# A helical minibinder against a UspA domain-containing protein

The starting design is an 81-residue minibinder that lays two helices across a UspA domain-containing protein from Actinomycetes. All structures and binding outcomes here are computed predictions, and none comes from an experiment.

Target sequence, which may be one domain of the protein: MRQAYGEHTMNSEARILIGFDGTPTAEHAIREAARLLGARRALVVTVWEAGQAFSPLNLPISGLEGAPVTVDVRTGLEVDQAAYETARQLARAGARLAVEHGFDATGHAVADDVTVADTLVRLAAETGAAAVVVGAHRHGGLSKLLLGSTSSAVIERAGCPVVVIRGE

Starting design: LSPATKAHIAAALKLKSDVEDEIVVLKAEKAGYEAELAGTEEGSDRWEELVDKIDTHELFLELSYIKIRKAEHKVRQLRAL

Modelled complex:
């Protein structure tokens, strides 16, 4: 099925995947993507971190000093439910913004697999995304582009074009 | 492996086990709500309450499986140190 690279780069029927965390940078990325890519099908995705309660699952490897912390499972599920509901509302808001700017968009809250980047890369492959849109921050008064760990990992690992929108 | 690393592995495995136990409880509670729902008048206050409880339990089950996958991944990471 896949032909030459150029024939698959901007398939107008394939969706673009837009990472959305509700920040002004992410809102800007939706608006700029709409201006640059035109009326397209879009999937606005808010990746949320399940297991935010105190848990050994959240400790970085480098921070393994001391005893691990545990939390009651039911309490942890209630915290996760609240985080999911927040992410769902963010994804819906991002989708509404995308529709306002001409996309045919739906919003999706997705629990992270291992990392946010892993999740975005997996979803892009599963949906056959034409591109992944991610935002990047500007550093203070400097014009330098700062890529977070998520944006850098998506760029390195995605099997489709990645559009990086600088924050303003 | 360091003693701290071994303790964190043990904690992740205990979390997995505790979540597996909670899944059993969640399924039993959900089945009870479903059985009661079958005998409850659609549209009544209790009917709506039971639907909400069932929906919440379905979400909790989904979240529980995510916690298990994350615990398993964390153990693999820690064992690779």
């Amino acid at each position: 099925m896949r032909q030459a690279y150029g024939e698959h780069t901007m398939n107008s029927e394939a969706r673009i995947l837009i990472g959305f965390d509700g920040t002004p940078t992410a809102e800007h990325a939706i608006r700029e993507a709409a201006r640059l890519l035109g009326a397209r099908r879009a999937l606005v995705v808010t990746v949320w971190e399940a297991g935010q309660a105190f848990s050994p699952l959240n400790l970085p490897i480098s921070g393994l000093e001391g005893a691990p912390v545990t939390v009651d499972v039911r309490t942890g599920l209630e915290v996760d439910q609240a985080a999911y509901e927040t992410a769902r509302q963010l994804a819906r808001a991002g989708a509404r913004l995308a529709v306002e700017h001409g996309f045919d968009a739906t919003g999706h809250a997705v629990a992270d697999d291992v990392t946010v980047a892993d999740t975005l890369v997996r979803l892009a492959a599963e949906t056959g995304a034409a591109a992944v849109v991610v935002g990047a921050h500007r550093h203070g008064g400097l014009s330098k582009l700062l890529l977070g760990s998520t944006s850098s990992a998506v760029i390195e690992r995605a099997g489709c074009p990645v559009v990086v929108i600088r924050g303003e | 492996l360091s003693p701290a690393t071994k303790a964190h592995i043990a904690a992740a495995l205990k979390l997995k086990s505790d979540v597996e136990d909670e899944i059993v409880v969640l399924k039993a509670e959900k089945a009870g709500y479903e059985a009661e729902l079958a005998g409850t008048e659609e549209g009544s206050d209790r009917w709506e309450e039971l639907v909400d409880k069932i929906d919440t339990h379905e979400l909790f089950l989904e979240l529980s499986y995510i916690k298990i996958r994350k615990a398993e991944h964390k153990v693999r990471q820690l064992r690779a140190l």

Binder helix 1 runs from the target's P56 and P68 to a target helix, where binder E22 and E29 form salt bridges with target R74. Binder helix 2 returns along that helix, covering target L77, D80, Q81 and Y84, then reaches the target's loops with K70 and K74. Each round modifies the best design so far, called the reference.

## The target helix and neighboring loops

Round 1 makes the substitution F60->W, which is predicted to be harmless but no improvement. Both rings lie against target R74, L77 and E78. Tryptophan turns the contact with target Q81 into a hydrogen bond, to no evident benefit, and the starting design remains the reference.

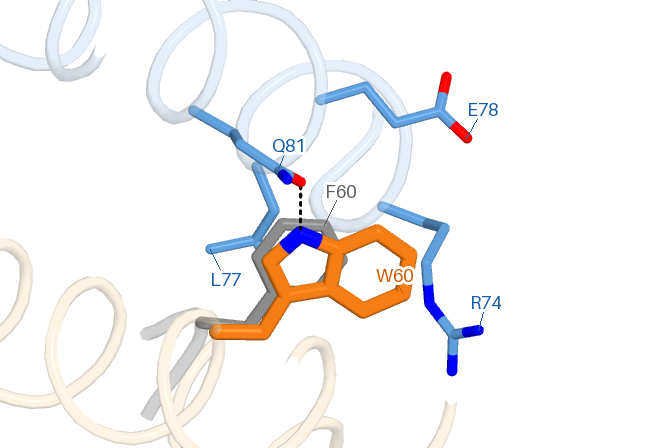
F60->W beside target R74, L77, E78 and Q81, with the old side chain gray, the new one orange and target residues blue. Here and below, any dashes link polar atoms that lie close in one sampled model; some don't hold up in repeat predictions, and the text doesn't count them.

Round 2 combines L15->A, E22->K and K74->Q, and the modelled interaction gets far weaker. The variant has no reliable placement and is dropped. In the reference, binder L15 and K74 touch target L57, K74 hydrogen-bonds to the backbone of target L59, and E22 pairs with target R74. Lost hydrophobic contact and charge repulsion are plausible causes, but no single substitution can be blamed.

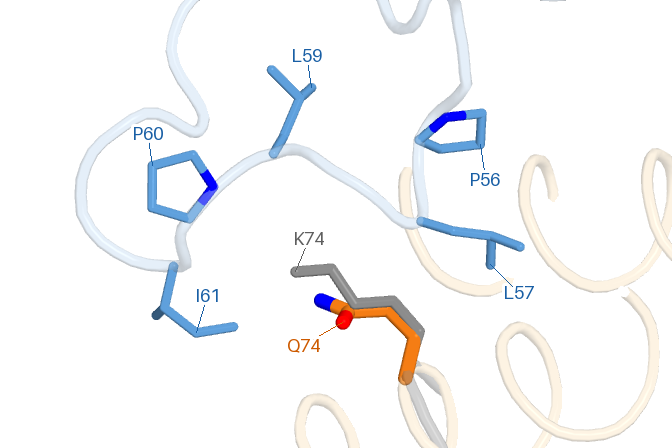
K74->Q, with the variant overlaid on the reference pose, near target L57, L59 and I61.

In round 3, E22->M ranks level with the reference and is not kept. Methionine rests against target V73 and R74 without the salt bridge, while binder F60 loses contact with R74. That charge pair appears dispensable on its own.

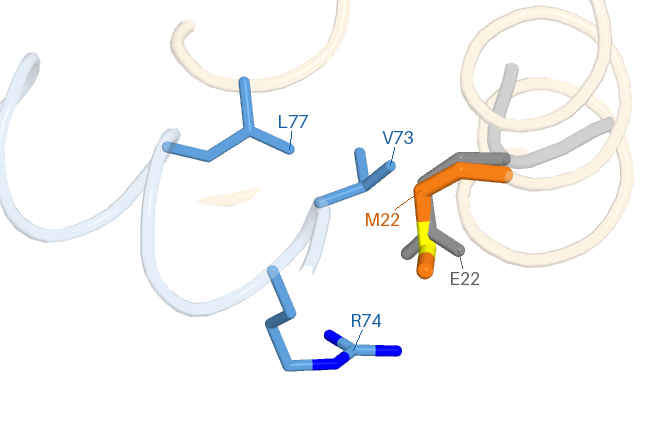
E22->M beside target V73, R74 and L77.

Round 4 tries A7->K, and the predicted effect is neutral. The longer side chain settles against target P68, which alanine only grazes, but the reference stays unchanged.

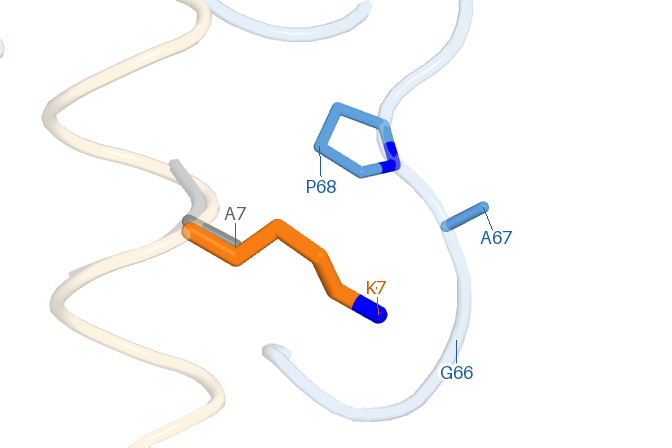
A7->K near target G66, A67 and P68.

In round 5, L81->M is computed to make no difference. This terminal binder residue loosens its contact with target I61, suggesting that little depends on a close fit here. Leucine stays.

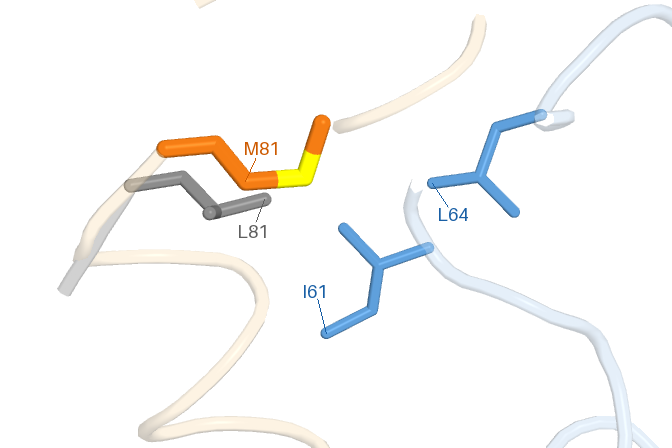
L81->M near target I61 and L64.

Round 6, Q77->K, leaves the ranking about the same and is not adopted. A faint contact with target I61 disappears, while elsewhere binder R69 gains a salt bridge to target D113.

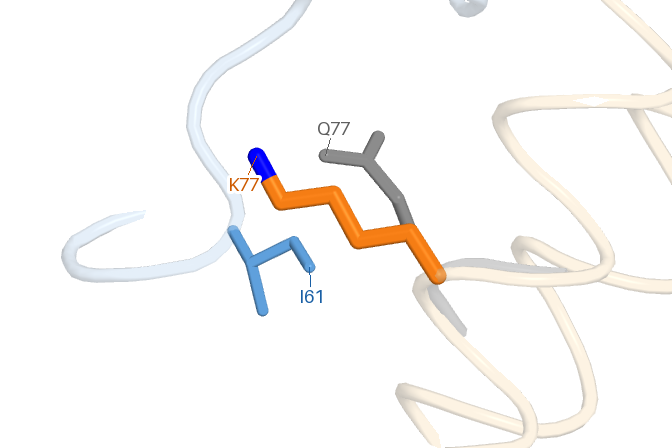
Q77->K near target I61.

Round 7 joins V19->P, K70->Y and K74->R, a set predicted to be very harmful. No convincing bound arrangement emerges, and the reference stands. Proline may distort helix 1 where valine meets target V73. Tyrosine cannot reproduce the salt bridge from K70 to target D112, and arginine changes the group that bonds to the backbone of target L59. These effects are not separated here.

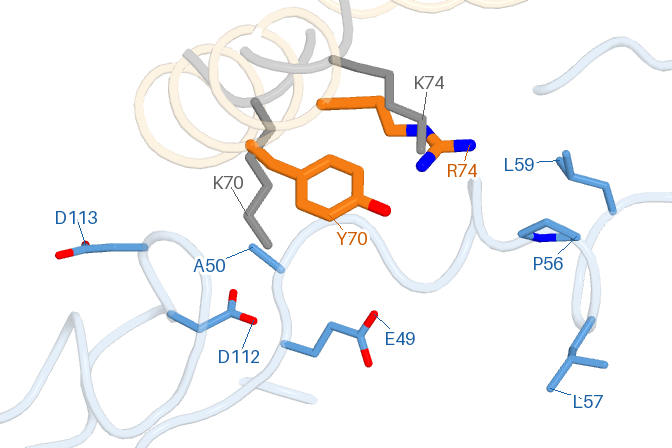
K70->Y and K74->R among target A50, L57, L59 and D112.

Round 8 brings together E22->M, E29->Q and K70->I, and ranks far lower. The binder cannot be placed with confidence, and the set is discarded. Since E22->M alone is tolerated, suspicion falls on the other substitutions or on the combination, which removes the acidic partners of target R74 along with the lysine that links target D112 and A50.

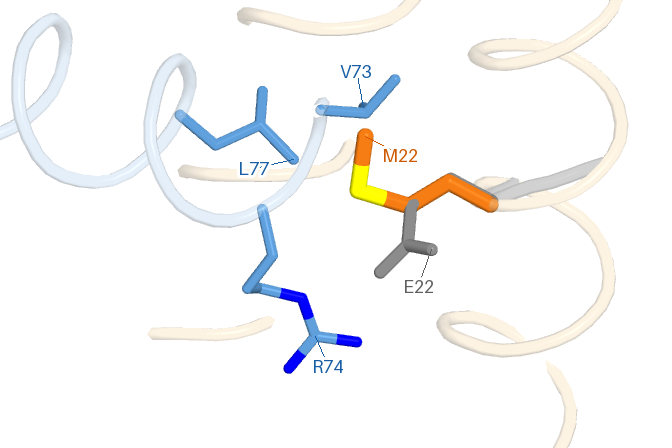
E22->M, with the variant overlaid on the reference pose, beside target V73, R74 and L77.

## Around target W48, D80 and P68

In round 9, L63->W is computed to be favorable and becomes part of the reference. Leucine touches target W48, L77 and D80, whereas tryptophan keeps W48 and D80, leaves L77 and reaches Q81 and Y84. The broad ring probably suits a surface flanked by aromatic residues. The gain comes even though binder L59 loses contact with target Q81, and binder F60 with target R74 and E78.

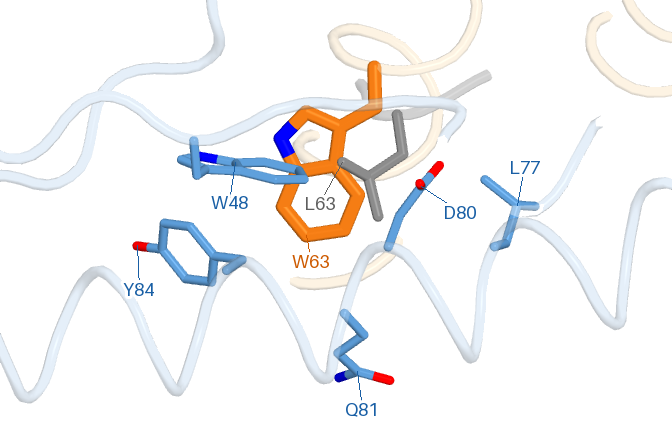
L63->W among target W48, L77, D80, Q81 and Y84.

Round 10 tests A7->R, with a neutral predicted effect. Alanine has no stable target contact in this reference, and arginine only brushes target E65, G66 and P68. Like lysine earlier, it is left out.

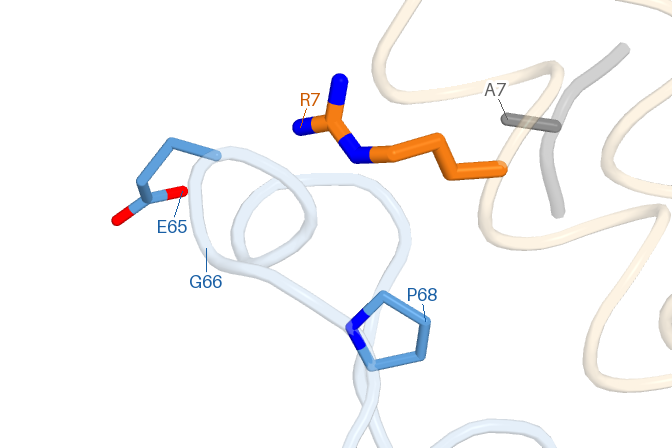
A7->R near target E65, G66 and P68.

With K67->Y in round 11, the modelled interaction gets much stronger. Lysine touches target G51 and F54 and forms a salt bridge with target D80. Tyrosine keeps these partners, now hydrogen-bonding to D80, and adds target A50, L57 and L77. Its ring likely fills a largely nonpolar site while its hydroxyl can still satisfy the acid. Binder W63 also gains contact with target L77, and binder K70 fits closer to target D112. The reference now carries W63 and Y67.

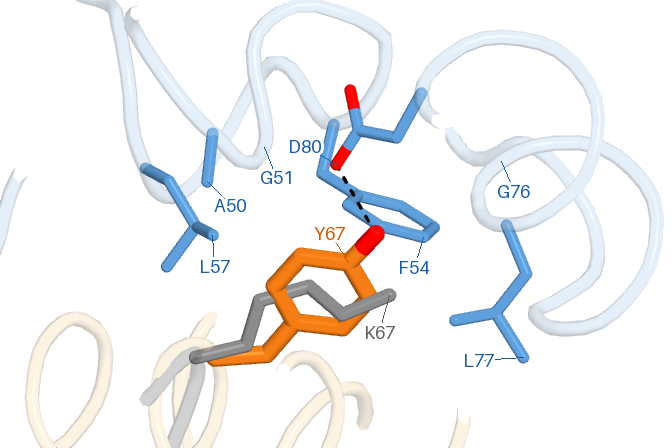
K67->Y among target A50, G51, F54, L57, L77 and D80.

## The flanks, from target V73 to L57 and D113

Round 12 introduces D18->Y, which ranks about the same and is not retained. Either side chain only skims target V73, so the ring apparently finds nothing to fill. Elsewhere, binder H8 gains contact with target P56 and L59, including a hydrogen bond to the P56 backbone.

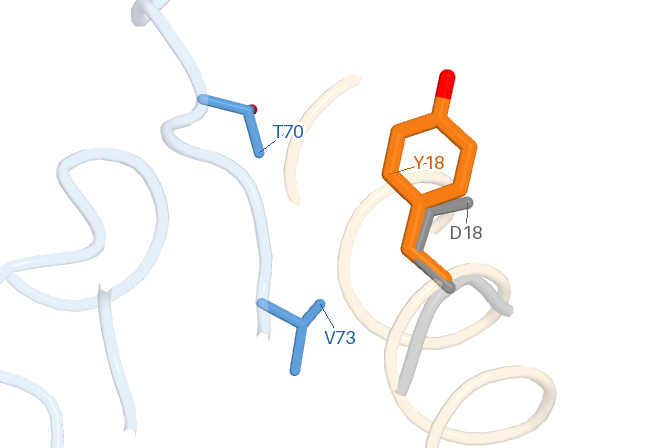
D18->Y near target T70 and V73.

In round 13, L59->F is predicted to be harmless, without being helpful. Phenylalanine leans on target Y84 just as leucine does and finds no new partner, so leucine remains.

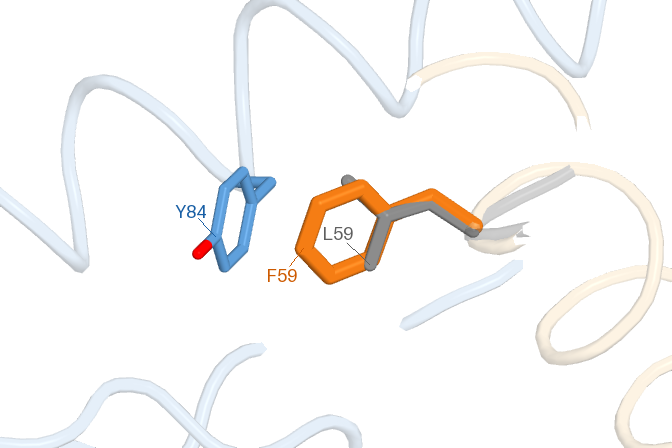
L59->F beside target Y84.

Round 14 combines A12->V, A71->G and K74->R, and is computed to be neutral, leaving the reference as it is. Valine meets target P56 more fully, and glycine, like alanine, hardly reaches target L57. Arginine keeps the backbone hydrogen bond to target L59, adds one to L57 and touches I61, while binder H8 again engages target P56. The tolerance of R74 here suggests that V19->P or K70->Y matters more in round 7, although the backgrounds differ.

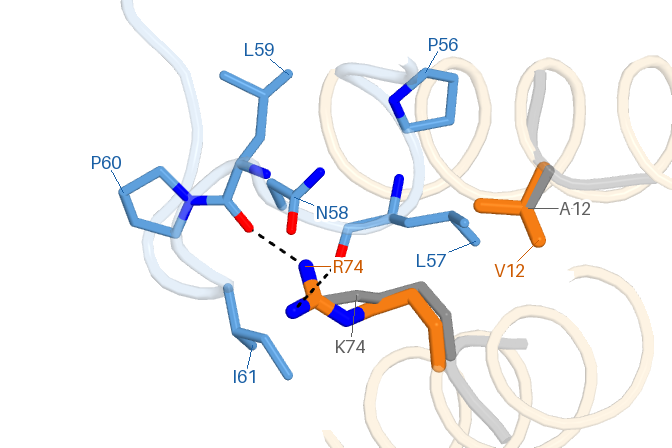
K74->R and A12->V around target P56, L57, L59 and I61.

Round 15 applies L81->M to the current reference, and the modelled interaction is essentially unchanged. This time both side chains sit against target I61, and methionine is again not carried forward.

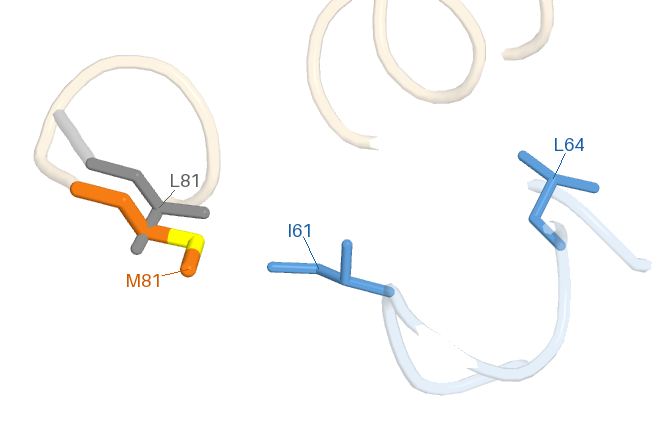
L81->M beside target I61 and L64.

Round 16 makes F60->W, A71->V and H73->R together, and the predicted effect is positive, giving a new reference. Tryptophan hydrogen-bonds to target Q81, and valine firms up a marginal contact with target L57. Where histidine has no lasting partner, arginine touches target V114 and forms a salt bridge and a backbone hydrogen bond with target D113. Binder H8 also picks up target P56 and L59. The neutral result for F60->W in the starting design hints that the other substitutions contribute, but none is isolated here.

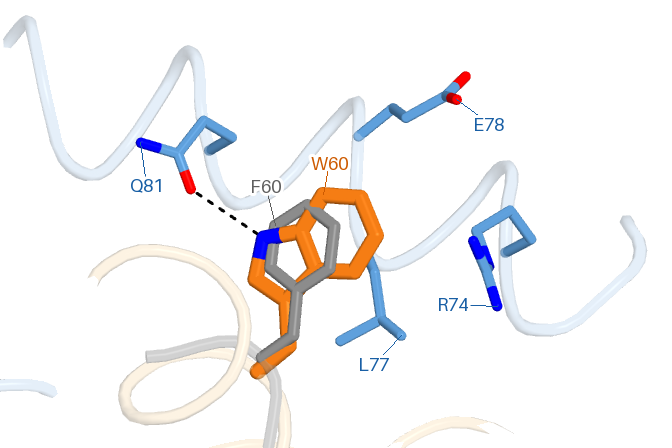
F60->W beside target R74, L77, E78 and Q81.

## The whole interface

The best design comes from round 16 and ranks far higher than the start, with a confidently predicted interface. It carries F60->W, L63->W, K67->Y, A71->V and H73->R.

Final design: LSPATKAHIAAALKLKSDVEDEIVVLKAEKAGYEAELAGTEEGSDRWEELVDKIDTHELWLEWSYIYIRKVERKVRQLRAL

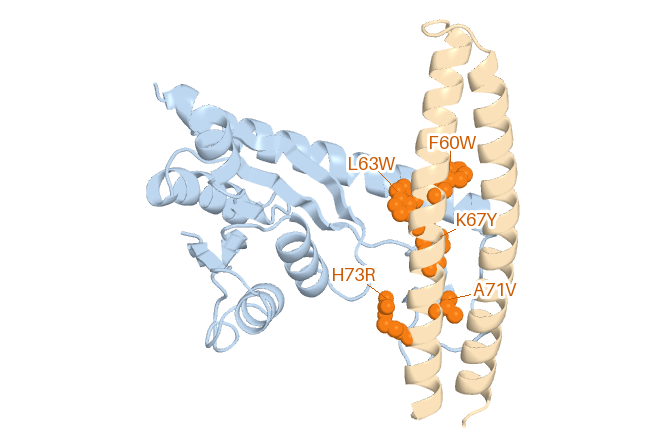
The final complex, with the target pale blue, the binder pale orange and side chains that differ from the start as orange spheres.

The predictions favor large aromatic residues in the middle of binder helix 2. The clearest cases are tyrosine at 67, which covers target F54 and L77 while hydrogen-bonding to D80, and tryptophan at 63, which spans target W48 to Y84. Tryptophan at 60, valine at 71 against target L57 and arginine at 73 facing target D113 are favored as a group.

Around this core, the favored designs keep lysine at 70 for target D112, a basic hydrogen-bond donor at 74 for the target backbone, hydrophobic residues at 15 and 19, and acidic residues facing target R74, although E22 alone appears replaceable. Larger side chains at binder positions 7, 18 and 59, or the swaps tried at 77 and 81, bring no predicted gain. The predictions argue against disturbing several supporting contacts at once, as in the combinations that replace K70, put proline in helix 1 or set a positive charge opposite target R74.